Substitutions in a minibinder against a polyketide cyclase family protein

The target is a Planctomycetia protein annotated as polyketide cyclase / dehydrase and lipid transport.

Target sequence: MGHLAFNQQIAAPVDTVFAIATDLPRAAEHIAGIDRVELLTDGPVGLGTRWRETRTMFGRESTEELAITQFEPPRGYTVSSNSCGAQFDCRFDFSPTDGGTLMSLELDWRAVSVFAKLMSPLSGMMVGSIEKAMRQDLLDLKHAAETKAD

Starting binder: MSKIFTEKELIERMNSLSKKLEEADGGDLDDDLKIDIMFAIMDASNYLERNGSFSDELREAFLNFVKKYLKKQ

Structure prediction before any mutation:
Amino acid sequence: MGHLAFNQQIAAPVDTVFAIATDLPRAAEHIAGIDRVELLTDGPVGLGTRWRETRTMFGRESTEELAITQFEPPRGYTVSSNSCGAQFDCRFDFSPTDGGTLMSLELDWRAVSVFAKLMSPLSGMMVGSIEKAMRQDLLDLKHAAETKAD
Amino acid sequence: MSKIFTEKELIERMNSLSKKLEEADGGDLDDDLKIDIMFAIMDASNYLERNGSFSDELREAFLNFVKKYLKKQ
Repeated sequence: MGHLAFNQQIAAPVDTVFAIATDLPRAAEHIAGIDRVELLTDGPVGLGTRWRETRTMFGRESTEELAITQFEPPRGYTVSSNSCGAQFDCRFDFSPTDGGTLMSLELDWRAVSVFAKLMSPLSGMMVGSIEKAMRQDLLDLKHAAETKAD
Repeated sequence: MSKIFTEKELIERMNSLSKKLEEADGGDLDDDLKIDIMFAIMDASNYLERNGSFSDELREAFLNFVKKYLKKQ
């Protein structure tokens, strides 16, 4: 069982931040860490949307299949995946503030097979890399949202 | 998937890592080896998901690697 949580204050309205955060087809245009996105489902982004997201991790491309498993616009949504025997759930919340929007990210994971347990001695290196990537993703989103609001 | 490893490639990686683990003297594993191990575990997991099982040869190579890896922990 693991957990990471971050906040990012964004000087843009909640509707703007939510729309950019959920604009999956253009995610690679705004998020430097995303190499590409391939939608696997048709229709508007929402509950049950699935996509493949490719990133570079430690010098190697890695592709994950992600799904929206909770969707409550414009206040929040959950992205879930299974990777290397671990179940990951990432909750995004968007709260109005005097200066715009407070975007909150909570990542939780649990081992569901032996492969995830074999990763345990390496977890510090992995978690550090994930934390860095997610924090940069939030900064990239902040920039995109604040540019659009201007 | 961006990279799909063959059974032979995985066996070679498991055997290579097992040898490196045997040759490491009681100190911490360097970062490059840790990264190699991390990806090898991920690639083995992905192989099992795609193929449903390991061959006897791949299973033997994997278990040998796991024994040496866990012994270093």

Every structure and effect described here is computed rather than measured.

Trial 1 evaluates I41A/A44I, and the predicted effect on binding is strongly unfavorable. In binder helix 2, I41 rests against target F115, L118 and M119, while A44 only grazes F115. The variant cannot be placed reliably on the target. Lost hydrophobic bulk at 41 or crowding at 44 could be responsible. The starting binder remains the working design.

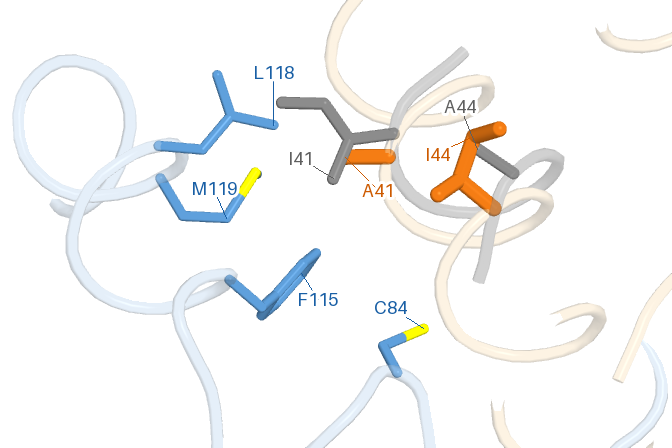
I41A/A44I near target F115, L118 and M119, with old side chains gray, new ones orange and target residues blue. Dashes in these pictures mark polar contacts in a single prediction; some don't hold up in repeat predictions, and the text doesn't count them.

As I read the prediction, L48H/Y69W in trial 2 is a gain for binding. In binder helix 3, W69 keeps the tyrosine's hydrogen bond to the target L118 backbone and its packing with L118 and P121, and the larger ring also reaches L122. Binder H48 meets target F115 as leucine did, and binder F54 joins it. Broader hydrophobic coverage may explain the gain. Both substitutions enter the working design.

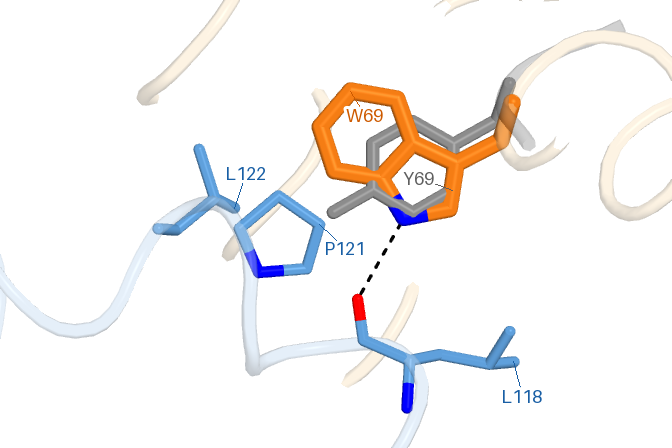
Y69W with target L118, P121 and L122.

The predicted binding verdict on trial 3, I41L/F54V, is much worse. Binder L41 keeps target L118 and M119 but loses F115, as does loop position 54 on shrinking to valine. Leucine and isoleucine differ only in branching, so covering F115 seems to require shape as well as hydrophobicity.

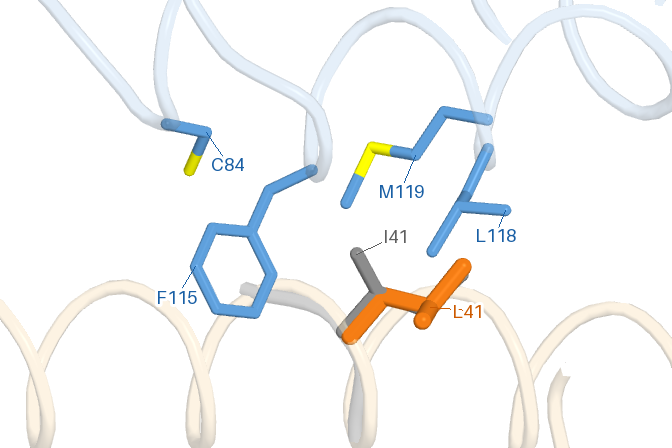
I41L with target F115, L118 and M119.

Trial 4 tests S2R/K34Y, and the computed call is strongly unfavorable. Binder position 2 moves its hydrogen bond from the backbone of target T63 to that of E61, while Y34 retains target L122. The salt bridge to target R60 passes from binder D43 to D36, and binder M38 and I41 lose target M125 and F115, respectively. This suggests that helix 2 sits differently.

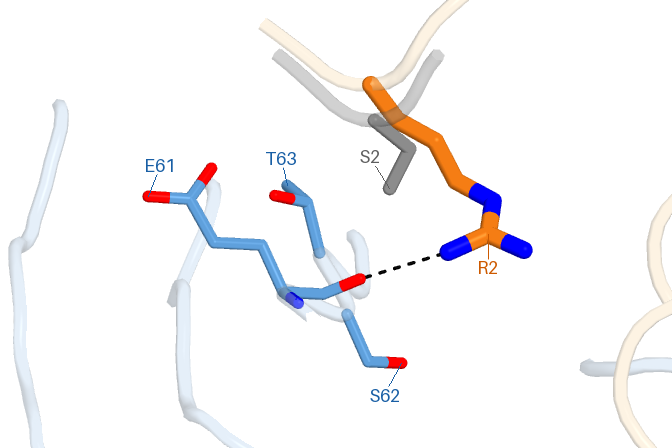
S2R beside target E61, S62 and T63.

I read trial 5, F39W/F62Y, as a predicted loss for binding. Binder W39 keeps target M57 and R60 but trades F58 for the small, polar S62, probably a poorer partner for an aromatic ring. Binder Y62 retains target F115 and L118, though its hydroxyl may be costly in such nonpolar surroundings.

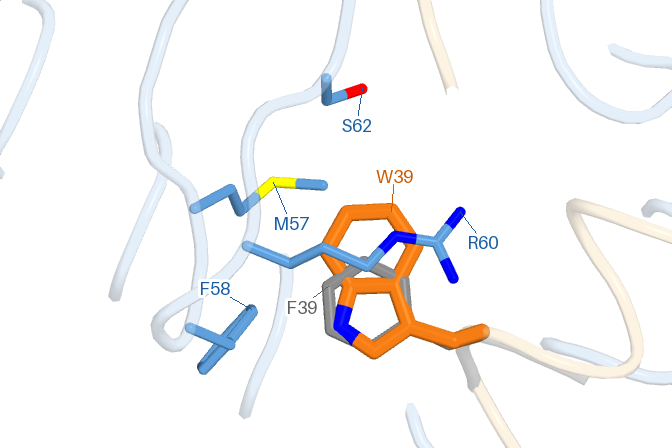
F39W among target M57, F58, R60 and S62.

For trial 6, S2E/M42F, the verdict is steady predicted binding. Binder E2 loses the hydrogen bond to target T63, and F42 keeps target C84 while giving up M57 and M119. These lost contacts do not explain the even result. The working design keeps S2 and M42.

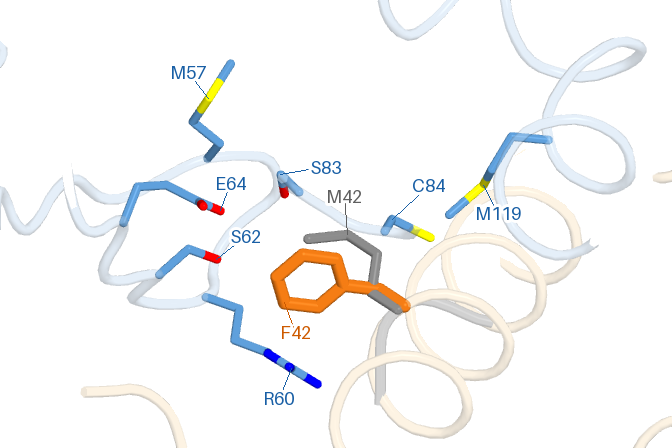
M42F with target M57, C84 and M119.

Trial 7 evaluates F54I/V66A, and the prediction is unfavorable. Binder I54 has no stable hold on target F115, and A66 still touches target L118 but offers less surface. Binder M38 also loses target M125. Smaller side chains plausibly leave this hydrophobic patch less well covered.

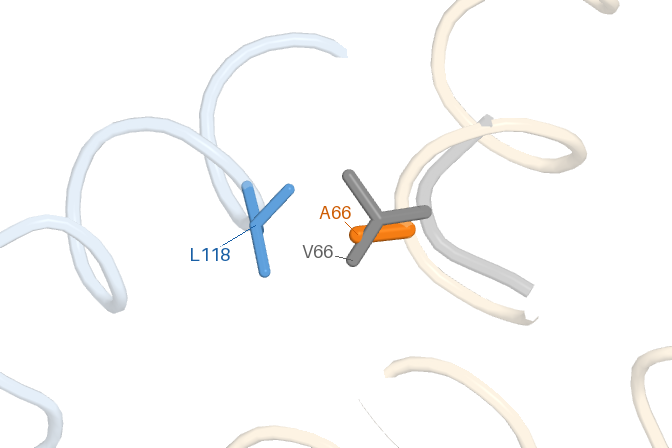
V66A beside target L118.

To my eye, S45E/W69Y in trial 8 is a large loss for predicted binding. Binder E45 adds a hydrogen bond to the target G85 backbone, but brings a charge against nonpolar C84 and F115. Restoring binder Y69 gives up target L122, and binder M38 loses target M119 and M125. The new bond may not repay the lost packing and the cost of stripping water from a carboxylate.

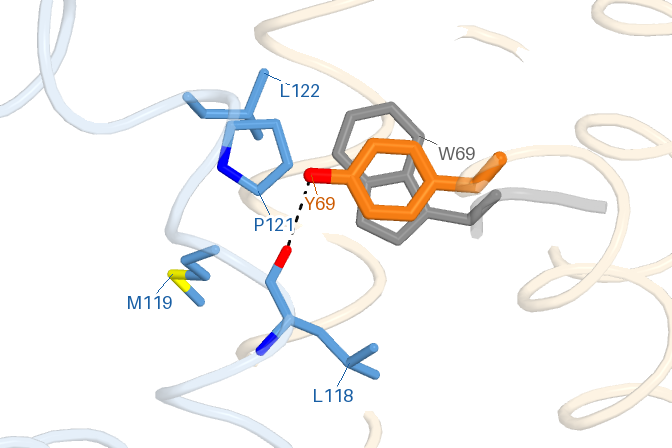
W69Y with target L118, P121 and L122.

The modelled binding verdict on trial 9, K72Y/Q73M, is improved. Binder K72 has no consistent partner, whereas Y72 lies against target P121, and M73 adds target L118 to the P121 contact that glutamine makes. Binder I37 also gains target L122. Aromatic rings pack well on proline and methionine adapts to nonpolar surfaces, so the C-terminus probably extends the hydrophobic interface. Both substitutions join the working design.

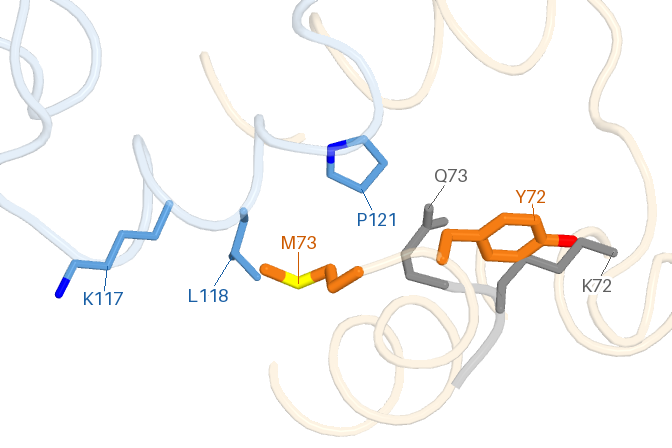
K72Y/Q73M with target K117, L118 and P121.

Trial 10 tests H48F/M73R, and the predicted effect is unfavorable. Binder F48 meets target F115 just as histidine does, but R73 leaves target L118 and only brushes P121. Binder Y72 and I37 lose their contacts too. The charged tail is a plausible cause, though the trial does not isolate it.

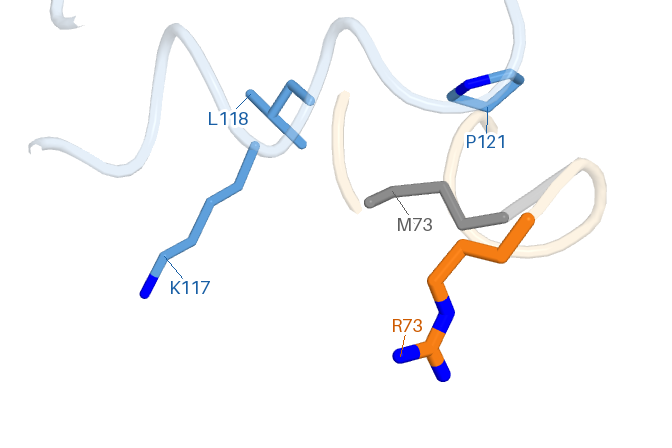
M73R with target K117, L118 and P121.

I see K3I/K34Q in trial 11 as a non-event for predicted binding. Binder I3 gains a contact with target R60, and Q34 lies against target L122 and M125 as lysine does. Position 34 may therefore contribute through its carbon chain more than its charge. Neither substitution is kept.

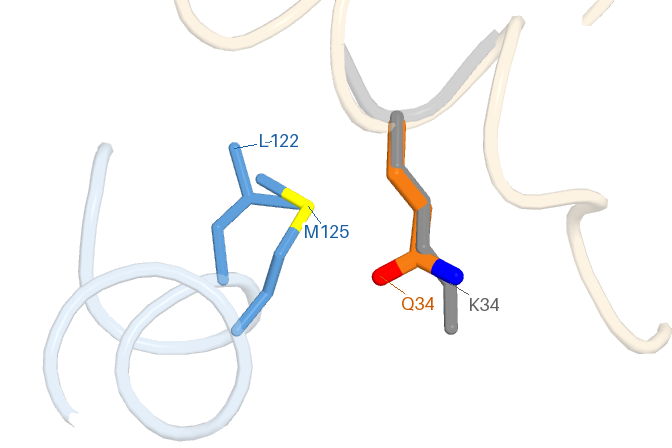
K34Q beside target L122 and M125.

For trial 12, I41V/F62Y, the verdict is sharply worsened predicted binding. Binder V41, one carbon smaller, no longer reaches target L118, while Y62 keeps target F115 and L118. Binder M38, M42 and Y72 lose target M125, M57 and P121, respectively. A small central gap might loosen the wider interface, but F62Y also appears in an earlier loss and may contribute.

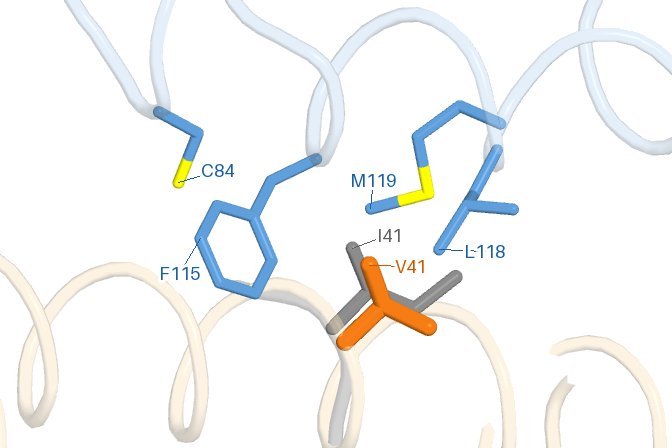
I41V with target F115, L118 and M119.

Trial 13 evaluates M42H/Y72S, and the computed call is strongly unfavorable. Binder H42 forms a hydrogen bond to target E64 but loses M57 and M119, and binder S72 lets go of target P121. Since F42 sheds the same methionine contacts in a neutral trial, polarity at 42 or the missing ring at 72 is the likelier cause.

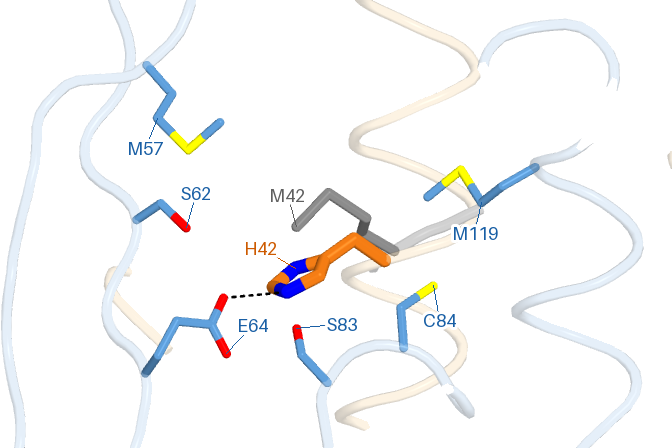
M42H among target M57, E64, C84 and M119.

My reading of trial 14, F62M/M73Q, is a predicted loss for binding. Binder F62 contacts target F115 and L118, whereas M62 merely skims F115. Binder Q73 gives up target L118, and binder Y72 and I37 again disengage. As with R73, this suggests that methionine at 73 helps seat its neighbor.

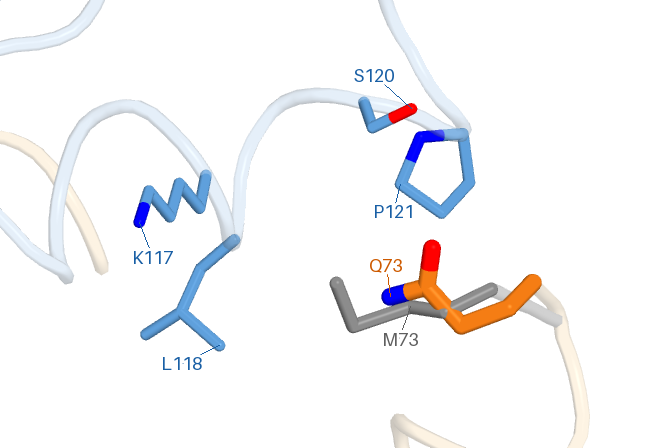
M73Q with target L118 and P121.

The predicted binding verdict on trial 15, I37F/F39W, is worse. Binder F37 makes only glancing contact with target L122, where isoleucine packs, and binder W39 again exchanges target F58 for S62. Binder K34 and M42 lose target M125 and M57, respectively. Extra bulk here apparently disturbs the fit of helix 2.

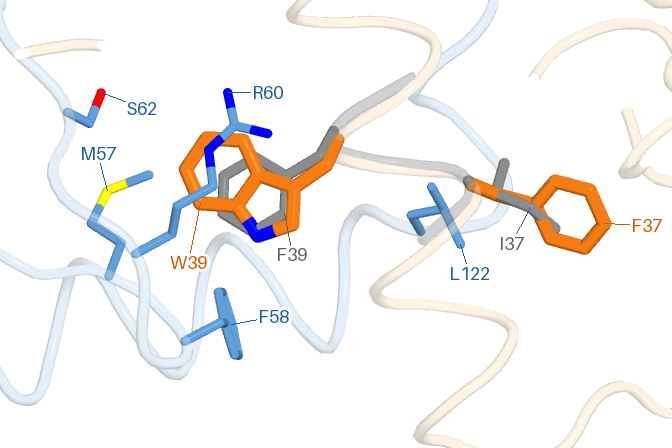
I37F/F39W with target F58, S62 and L122.

Trial 16 tests I37W/A44Y, and the prediction is strongly unfavorable. In the working design, I37 meets target L122 and A44 sits at the edge of target F115. With large rings at both positions, no dependable bound arrangement emerges. Crowding at 44 would also fit trial 1, but there are no new contacts to confirm it.

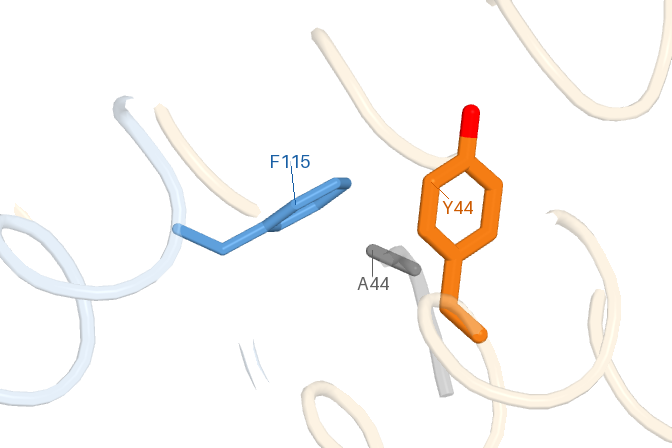
A44Y beside target F115.

I take K34Y/F62V in trial 17 as a large loss for modelled binding. Binder Y34 keeps target L122 but not M125, and V62 falls out of reach of target F115 and L118. Binder I37 and I41 lose target L122 and F115, respectively. Either substitution could matter, since both tyrosine at 34 and replacement of F62 accompany earlier losses.

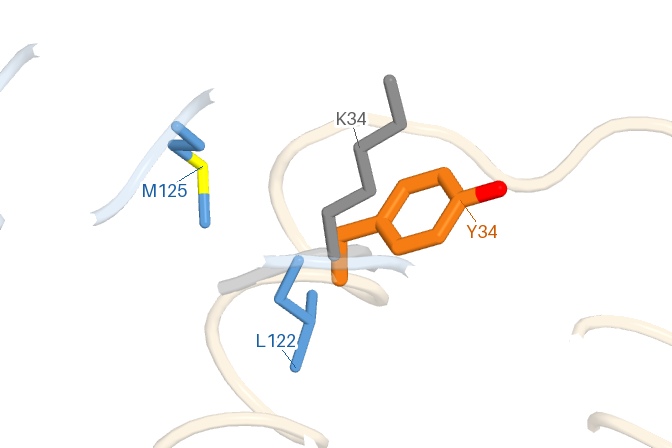
K34Y with target L122 and M125.

For trial 18, S2R/M38W, the verdict is much worse predicted binding. Binder W38 keeps target M119 and M126 and gains L122, but loses F58 and M125. Binder R2 drops the bond to target T63, and binder F39 and M42 lose target M57. The rigid ring may fit poorly where methionine can flex. However, target R60 again switches from binder D43 to D36, as in trial 4, so S2R may share responsibility.

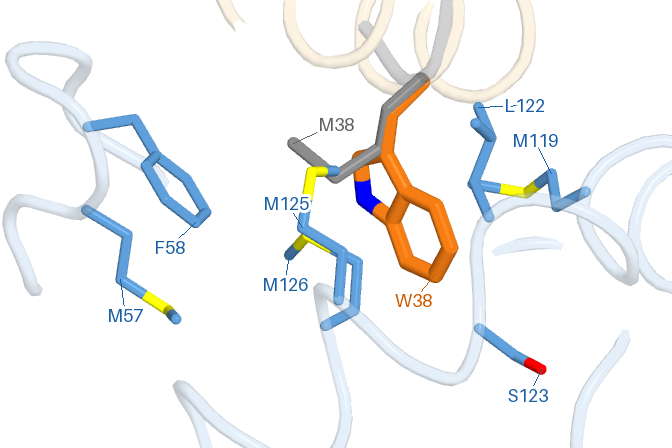
M38W among target F58, M119, L122, M125 and M126.

The best design carries L48H/Y69W/K72Y/Q73M and is predicted to bind far better than the starting binder, with a confidently modelled interface.

Final binder: MSKIFTEKELIERMNSLSKKLEEADGGDLDDDLKIDIMFAIMDASNYHERNGSFSDELREAFLNFVKKWLKYM

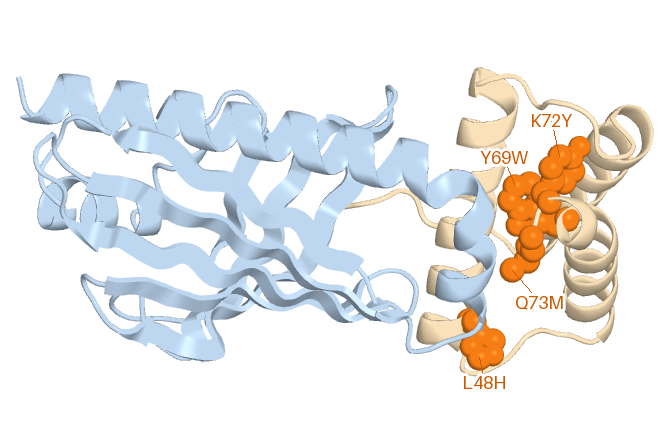
The final complex, with the target pale blue, the binder pale orange and side chains that differ from the start as orange spheres.

The predictions favor close hydrophobic coverage of target F115, L118, M119, P121, L122 and M125, together with M57 and F58. Binder helix 2 supplies the center through isoleucines at 35, 37 and 41, flexible methionines at 38 and 42, and phenylalanine at 39, with D43 pairing with target R60. Around it, they favor binder F54 and F62 against target F115, and binder V66, W69, Y72 and M73 over the stretch from target L118 to L122.

Binder F42 and Q34 appear tolerated. The predictions disfavor variants that shrink or reshape I41, enlarge 37, 38, 39 or 44, replace F54 or F62, put charge at 45 or 73, or carry R2 or Y34. Because the substitutions come in pairs, each preference for a single position remains an inference. Overall, the favored binder preserves the fit of its central helix and extends nonpolar contact around target P121.